The binder covers a surface formed mainly by two loops of the target and the helical residues beside them, a mix of aromatic, aliphatic and polar side chains. The target is a DUF1871 domain-containing protein from Sphingobacterium, or possibly one domain of it, and the binder is a 125-residue nanobody.

Target sequence: MSNRQYNQISRLVKIINSWNLIPGASTHEFDTMANKILSHLQKGADLEKVQNIIASDLVAIYGFYNYEIDATVFAQEILDWWVLDENV

Starting nanobody: QVQLVESGGGLVQPGGSLRLSCAASGFTFSAIAMNWVRQPPGKGLEWVSDISYDGSETTYADSVEGRFTIIRDNDKKMVYLQMTSLKTEDTAVYYCARGGRRLARRLLGNPYYYEGQGTQVTVSS

Structure prediction before any mutation:
């Protein structure tokens, strides 16, 4: 893993963990979702794609109901970070 | 950094009404469902009601349906529980919590969930 990729996944994991979606969860709880999102961002994923990954994984893997979270808000935060990271 | 502060409890006669409030901070309130749980004297926590992140969907425990209404104000980061037709069995400490039914289920069995200090509701003649 390059230093750039290590920094990117570390920052993305920190963003996701800051949401505190599952109080008391391990800081590694969302690592699989984070890696999936990063892979798609590197391939040019837009807001809708990131939103769908978050919503799908939270429902299918973590057992949330769709009415529990607004995945668009979270996806936008990730894209705001991604755009700044690519320009720096 | 997450903080939930309940208020509005008190002593009320059977058939009376109360409105509980929950002030939220330290998280993206408008993106997450909220719920109320309660702890009757000498008993464990029980789930009361939840509300979707946008307020469009609500659910209630059978014991309170038709008497309690959960409301949220995303601009003020507040959750409310409007209680009417109160019964002595509604006597409990009431807590608000983040998440819907699934997180409430985890809260009931997991000591790591932080709830605020709660607010006491006492229904007595």
């Amino acid at each position: 893993m390059s230093n750039r990729q290590y920094n990117q996944i570390s920052r993305l994991v920190k963003i996701i963990n800051s949401w505190n979606l599952i109080p008391g969860a391990s800081t590694h709880e969302f690592d699989t979702m984070a890696n999936k999102i990063l892979s798609h961002l590197q391939k040019g994923a837009d807001l809708e794609k990131v939103q769908n990954i978050i919503a799908s994984d939270l429902v299918a893997i973590y057992g949330f109901y769709n009415y529990e979270i607004d995945a668009t808000v979270f996806a936008q935060e990730i894209l705001d970070w991604w755009v700044l990271d690519e320009n720096v | 950094q997450v903080q939930l502060v309940e208020s509005g409890g008190g002593l009320v006669q059977p058939g009376g009404s109360l409105r509980l409030s929950c002030a939220a901070s330290g998280f993206t309130f408008s993106a997450i469902a909220m719920n109320w749980v309660r702890q009757p004297p000498g008993k464990g926590l029980e789930w009361v009601s939840d509300i979707s992140y946008d307020g469009s969907e609500t659910t209630y425990a059978d014991s309170v349906e038709g008497r309690f209404t959960i409301i949220r104000d995303n601009d003020k980061k507040m959750v409310y529980l409007q209680m009417t037709s109160l019964k002595t069995e509604d006597t409990a400490v009431y807590y608000c919590a983040r998440g819907g039914r699934r997180l409430a289920r985890r809260l009931l069995g997991n000591p790591y969930y932080y709830e605020g200090q709660g607010t006491q509701v006492t229904v007595s003649s």

Every structure and outcome here is computed, and none is measured. All swaps are in the binder, and residues are numbered sequentially along each chain, without an antibody numbering scheme.

## Variant 1

What do Ala31His, Ile32Tyr and Tyr53Asn do to the starting design, whose placement on the target is too uncertain to assign contacts?

Together they are predicted to diminish binding. The variant cannot be placed reliably either, so no contact explains the loss, and the starting design is kept.

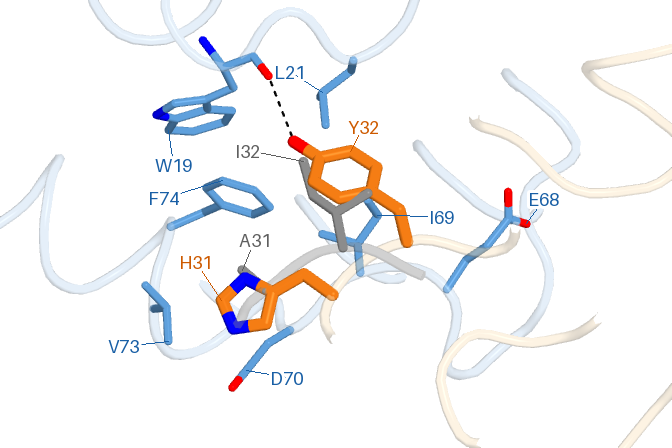
Ala31His and Ile32Tyr near target Trp19, Ile69 and Phe74, with old side chains gray, new ones orange and target residues blue. Each close-up shows one of several predicted models, with close polar atoms joined by dashes; a bond that most other predictions lack is treated as absent in the text.

## Variant 2

Arg101 has no known partner in the starting design. How does Arg101Lys fare?

Predicted affinity is about the same, and the swap is not adopted. Keeping a long, positive side chain may explain this, though the binding geometry remains unclear.

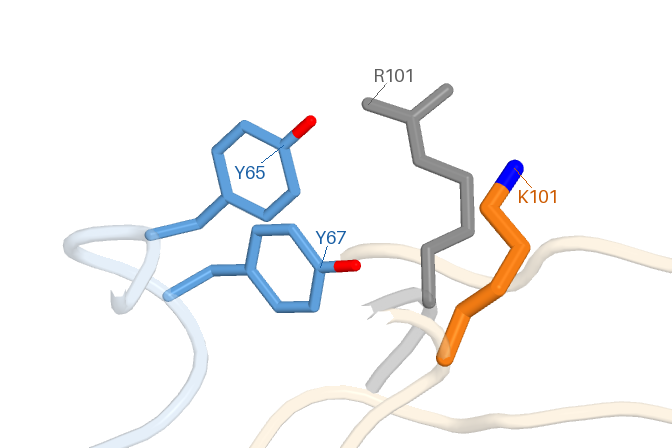
Arg101Lys beside target Tyr65 and Tyr67.

## Variant 3

Ala31 also lacks assignable contacts. What follows from Ala31Lys alone?

The variant is a poorer predicted binder than the start. Without a trustworthy pose, it is unclear whether lysine's length or its charge is responsible.

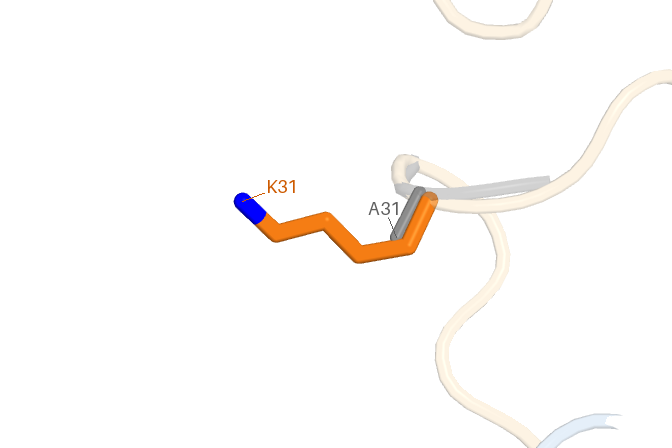
Ala31Lys, with the old binder laid onto the new pose and no target residue near enough to draw.

## Variant 4

Glu57His, Gly100His and Arg102Gln remove two charges and replace a glycine, all at positions with no established partners. What is their joint effect?

They are predicted to boost binding, making this the best design so far. A credible pose emerges, with His57 against target Tyr67 and His100 against target Phe64 and Glu68, while Gln102 has no lasting contact. Histidine's ring may suit those aromatic neighbours, but no single swap can take the credit.

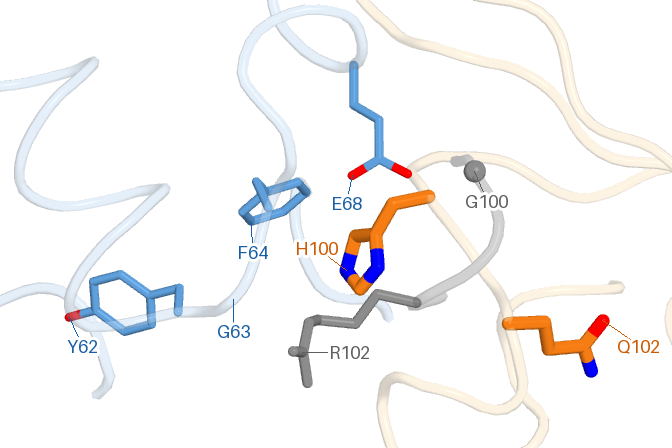
Gly100His and Arg102Gln with target Tyr62, Gly63, Phe64 and Glu68.

## Variant 5

Binder Ile32 rests on target Phe74. Binder Tyr53 lies along target Tyr67 to Asp70, pairing backbones with Tyr67, and binder Arg98 hydrogen-bonds to the backbone of target Asn20. What happens with Ile32Leu, Tyr53Asn and Arg98Asn?

Predicted affinity is far lower than for the best design so far, and the pose becomes uncertain. Asparagine probably supplies neither tyrosine's broad surface nor arginine's reach, although the three effects cannot be separated.

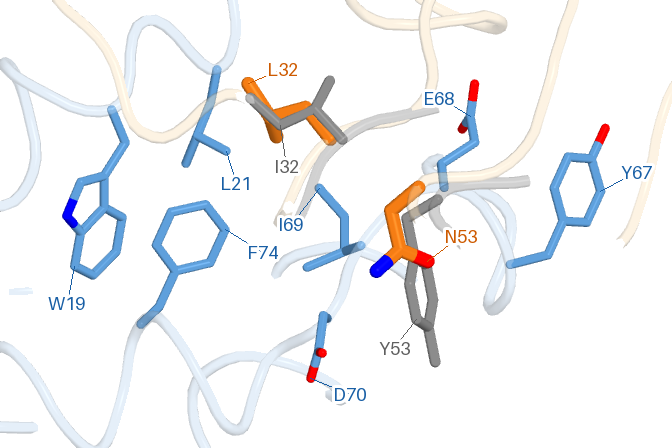
Tyr53Asn and Ile32Leu near target Tyr67 to Asp70 and Phe74.

## Variant 6

How do Ala33Ser, Arg101Pro and Asn110Thr fare? Ala33 shares a backbone hydrogen bond with target Glu68, Arg101 grazes target Tyr65 and Glu68, and Asn110 hydrogen-bonds to the backbone of target Pro23.

This is a poorer predicted binder, with no dependable placement. Proline may distort the nanobody's long third binding loop, or the other swaps may disturb the hydrogen bonds.

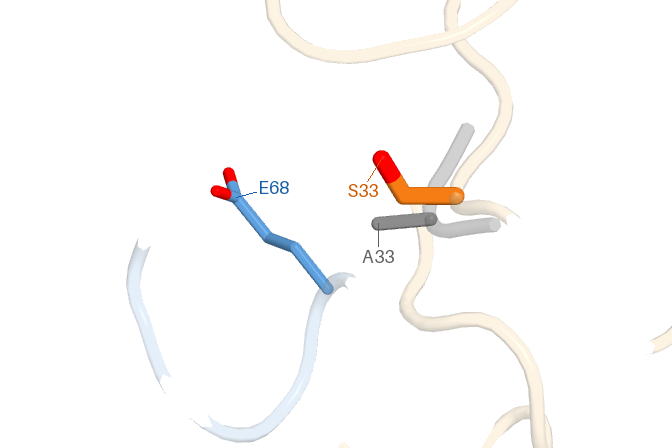
Ala33Ser next to target Glu68.

## Variant 7

Binder Ala31 pairs backbones with target Asp70 and nestles against target Val73 and Phe74. Binder Arg98 holds target Asn20, and binder Tyr113 brushes target Pro23. What comes of Ala31Phe, Arg98His and Tyr113Met?

The set is predicted to diminish binding sharply. No new contacts can be assigned, but phenylalanine may crowd a site that fits a methyl group, and histidine may fall short of the Asn20 backbone.

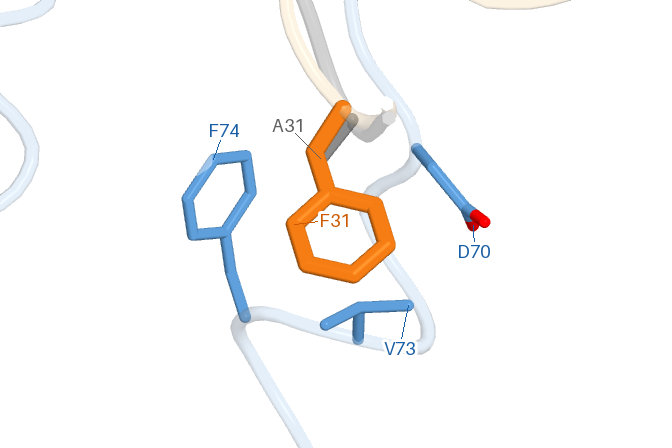
Ala31Phe with target Asp70, Val73 and Phe74.

## Variant 8

What do Ser52His, Arg101Glu and Tyr112Gln do? Ser52 sits against target Tyr67, whereas Arg101 only skims target Tyr65 and Glu68, as Tyr112 does target Pro23.

Predicted affinity is lower, and the binder's position is unresolved. Histidine could be too bulky beside Tyr67, and glutamate could be repelled by Glu68.

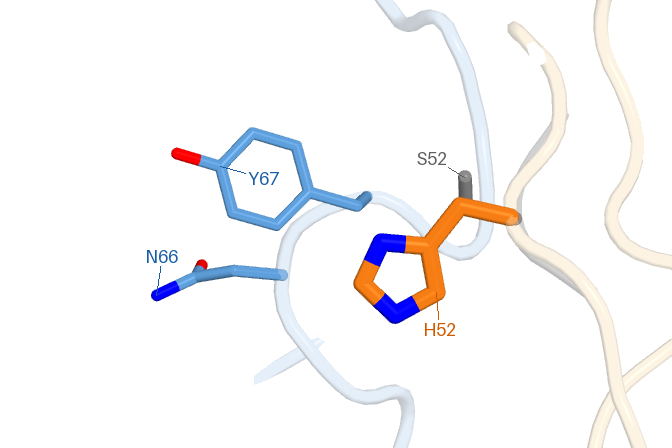
Ser52His beside target Asn66 and Tyr67.

## Variant 9

Binder Asp50 lies close to target Glu68, another negative charge. How does Asp50Val affect the design?

The swap is predicted to diminish binding and leaves no reliable pose. Charge does not explain this, since removing a repulsion should help. Aspartate's polarity or shape may serve a purpose that branched, nonpolar valine cannot.

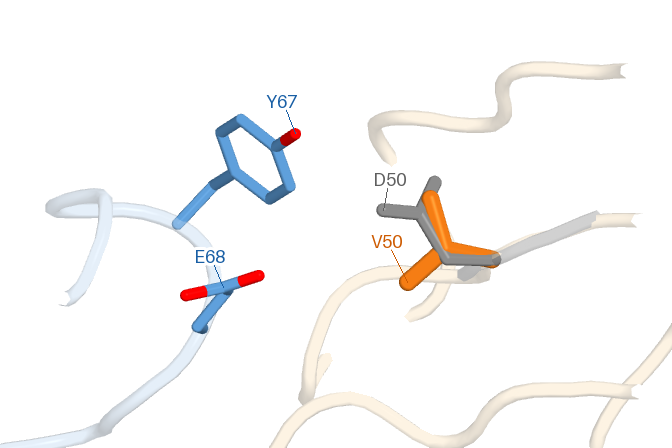
Asp50Val laid onto the earlier design's pose, near target Tyr67 and Glu68.

## Variant 10

What is the effect of Arg105His, where the arginine has no persistent contact with the target?

Predicted affinity is essentially unchanged, so the best design so far keeps arginine. Histidine finds no regular partner either, which suggests that this side chain contributes little in this pose.

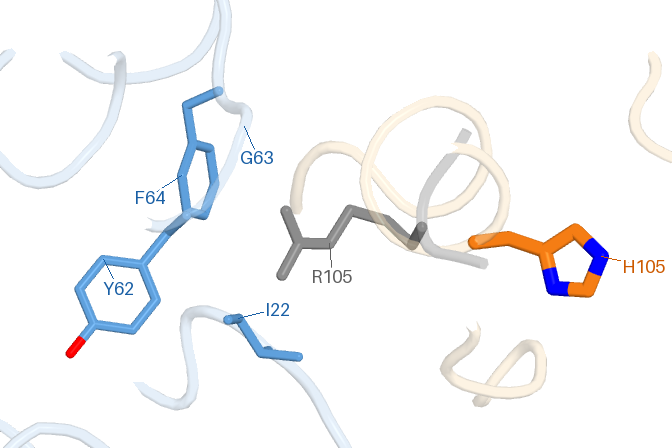
Arg105His with target Ile22 and Tyr62 to Phe64.

## Variant 11

Ala31Phe, Ile32Tyr and Tyr112Trp enlarge three side chains. Ala31 meets target Asp70, Val73 and Phe74, Ile32 also meets Phe74, and Tyr112 just reaches target Pro23. What results?

The variant is a far poorer predicted binder whose interface cannot be defined. Every variant that enlarges Ala31 fares worse, making crowding there plausible, though the other swaps may contribute.

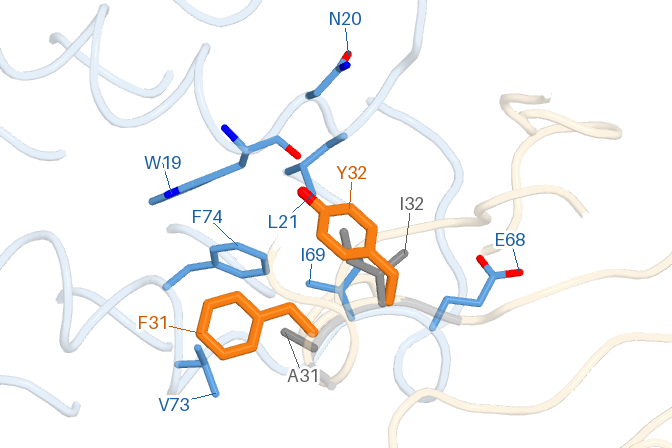
Ala31Phe and Ile32Tyr laid onto the earlier design's pose, near target Leu21, Val73 and Phe74.

## Variant 12

Binder Ser52 touches target Tyr67, binder Thr59 has no stable partner, and binder Arg101 lightly meets target Tyr65 and Glu68. How do Ser52Asn, Thr59Asn and Arg101Lys fare?

Predicted affinity is much lower, and no clear pose remains. Arg101Lys is neutral in the starting design, so suspicion falls on the asparagines, particularly at position 52, where space may be tight.

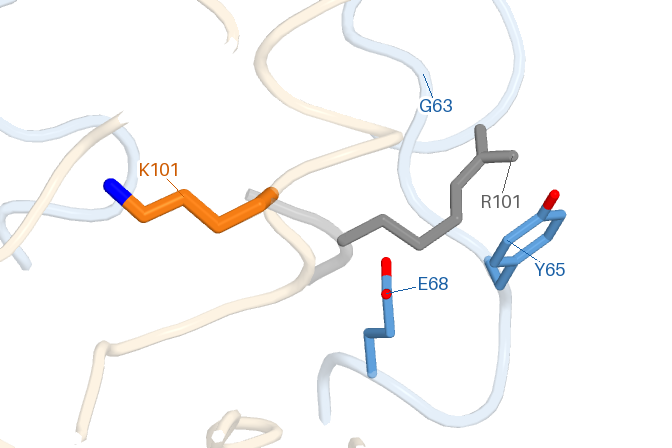
Arg101Lys laid onto the earlier design's pose, with target Gly63, Tyr65 and Glu68.

## Variant 13

What follows from Ile32Phe, His100Gly and Tyr112Asp? Ile32 leans on target Phe74, His100 lies against target Phe64 and Glu68, and Tyr112 has a glancing contact with target Pro23.

Predicted affinity is higher, and this becomes the best design so far. The pose shifts, with Phe32 reaching target Leu21, Ile69 and Phe74. The Gly100 backbone hydrogen-bonds to target Glu68, while Asp112 has no consistent partner.

Elsewhere, binder Asp50 leaves target Glu68 and hydrogen-bonds to target Tyr67, and binder Tyr53 also loses touch with Glu68. Binder Gln102 hydrogen-bonds to the backbone of target Gly63, and binder Leu107 meets target Pro23. Fuller hydrophobic packing and a closer backbone approach may both help, but neither is tested alone.

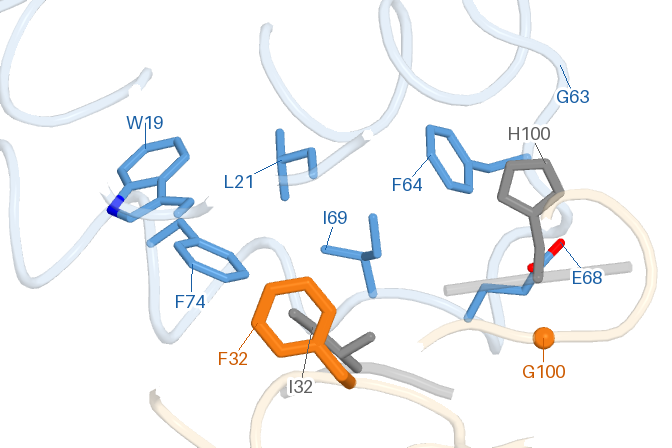
Ile32Phe and His100Gly among target Leu21, Phe64, Glu68, Ile69 and Phe74.

## Variant 14

Binder Ser52 still abuts target Tyr67, binder Arg105 now brushes target Tyr65, and binder Leu107 rests on target Pro23. What do Ser52Val, Arg105Ile and Leu107Trp bring?

They are predicted to diminish binding greatly, leaving the pose in doubt. Valine may fit badly beside Tyr67, in keeping with the other variants that replace Ser52, or tryptophan may be too large at Pro23.

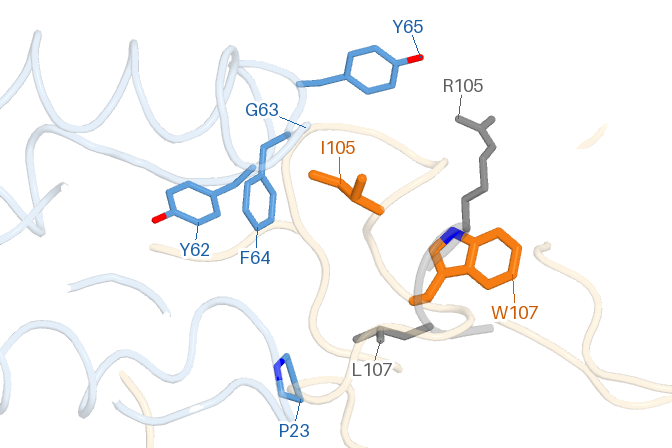
Leu107Trp and Arg105Ile laid onto the earlier design's pose, near target Pro23, Phe64 and Tyr65.

## Variant 15

Binder Gln102 hydrogen-bonds to the backbone of target Gly63 and lies against target Tyr65. What does Gln102Met do by itself?

It gives a far better predicted binder and the new best design so far. Met102 settles against target Gly63 and Phe64, its backbone hydrogen-bonds to target Glu68, and binder Arg101 now rests on target Tyr65. A flexible, nonpolar side chain probably suits the Phe64 surface better than an amide, whose hydrogen bond must repay the cost of shedding water.

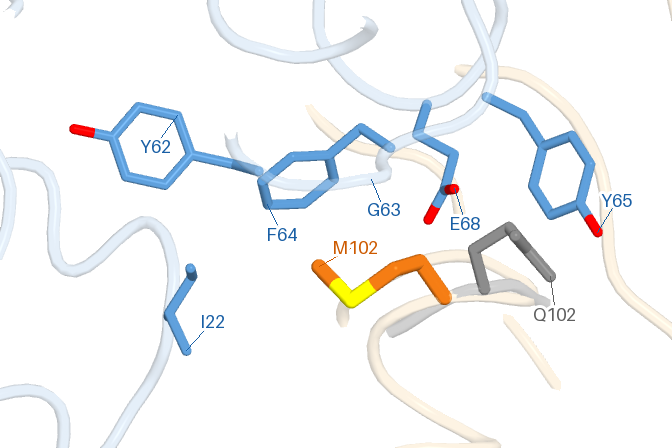
Gln102Met with target Gly63, Phe64, Tyr65 and Glu68.

## Variant 16

How do Ala31Leu, Tyr53His and His57Lys fare? Ala31 adjoins target Asp70, Val73 and Phe74. Tyr53 pairs backbones with target Tyr67 and covers it along with target Ile69 and Asp70, while His57 also touches Tyr67.

Predicted affinity is far lower, with no convincing pose. Leucine may crowd the target helix, while a smaller ring at 53 and none at 57 may loosen the fit around Tyr67.

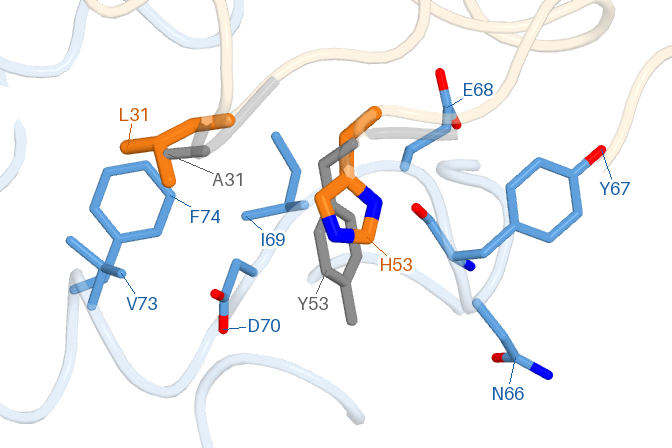
Tyr53His and Ala31Leu near target Tyr67, Asp70, Val73 and Phe74.

## Variant 17

Binder Thr59 grazes target Tyr67, binder Met102 engages target Gly63, Phe64 and Glu68, and binder Leu107 sits on target Pro23. What happens with Thr59Phe, Met102Phe and Leu107Phe?

Predicted affinity stays about level, and the swaps are not kept. Phe59 lies against Tyr67, Phe107 stays on Pro23, and Phe102 adds target Ile22 and Tyr62 to methionine's contacts. Binder Ala33 and Arg101 also gain contact with Tyr67. However, binder His57 loses it, and binder Leu103 parts from target Ile22 and Pro23, so gains and losses may cancel.

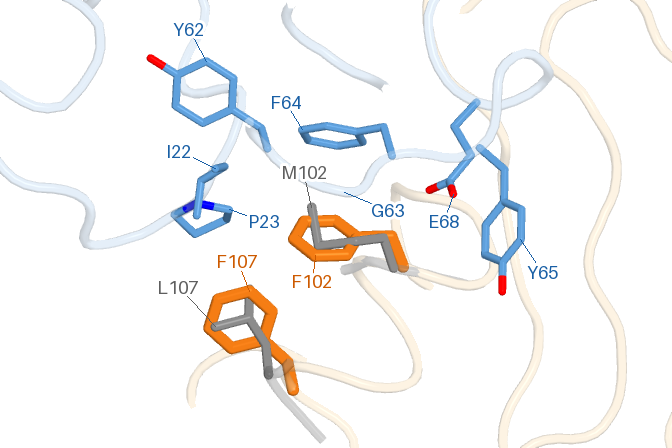
Met102Phe and Leu107Phe with target Ile22, Pro23, Tyr62 and Phe64.

## Variant 18

What does Arg106Phe do, given that the arginine lies against target Ile22?

The variant is a poorer predicted binder than the best design so far. Phe106 lands on target Pro23, which binder Leu103 and Leu107 no longer touch. Binder Ala33 and Arg101 gain contact with target Tyr67, and binder Tyr113 with target Gly24, but these apparently do not make up for the displaced leucines.

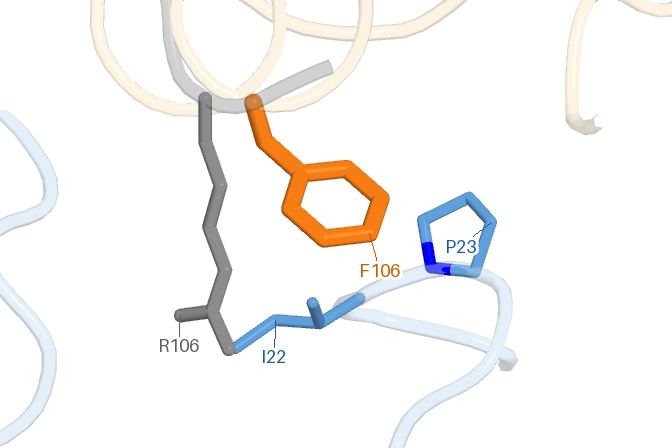
Arg106Phe beside target Ile22 and Pro23.

## The overall best design

Variant 15 is the overall best, a far better predicted binder than the start, with a confidently modelled interface. It carries Ile32Phe, Glu57His, Arg102Met and Tyr112Asp, with position 100 back at its original glycine.

Final sequence: QVQLVESGGGLVQPGGSLRLSCAASGFTFSAFAMNWVRQPPGKGLEWVSDISYDGSHTTYADSVEGRFTIIRDNDKKMVYLQMTSLKTEDTAVYYCARGGRMLARRLLGNPDYYEGQGTQVTVSS

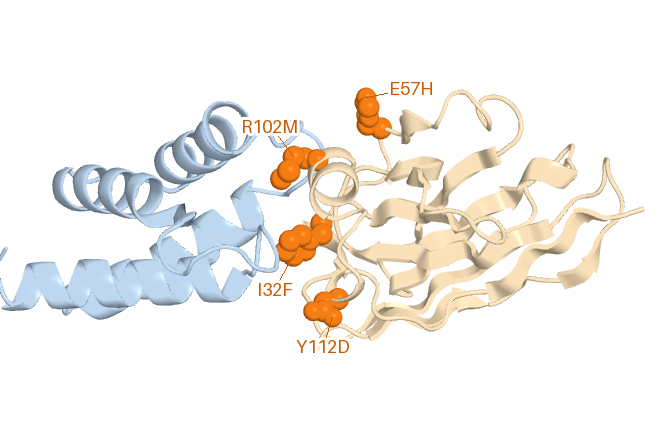
The whole final complex, with the target pale blue, the binder pale orange and side chains that differ from the start as orange spheres.

## What this target wants

The predictions favor a binder that pairs its backbone with the target's, as Ala31, Ala33 and Tyr53 do with target Asp70, Glu68 and Tyr67, respectively. The backbones of binder Gly100 and Met102 add hydrogen bonds to Glu68. Around target Tyr67, the favored binder residues are polar Asp50, small Ser52 and the rings of Tyr53 and His57, while long Arg98 reaches the backbone of target Trp19 and Asn20.

They also favor nonpolar side chains over the target's hydrophobic patches. The clearest case is methionine at 102, against target Phe64. Phenylalanine at 32 spans target Leu21, Ile69 and Phe74, and binder Leu103, Arg106 and Leu107 together cover target Ile22 and Pro23.

Single swaps argue against lysine at 31, valine at 50 and phenylalanine at 106. Combined swaps argue, less directly, against other large residues at 31 and against replacing Ser52, Tyr53 or Arg98. Extra aromatic rings bring no predicted gain where their new contacts come at the expense of existing ones.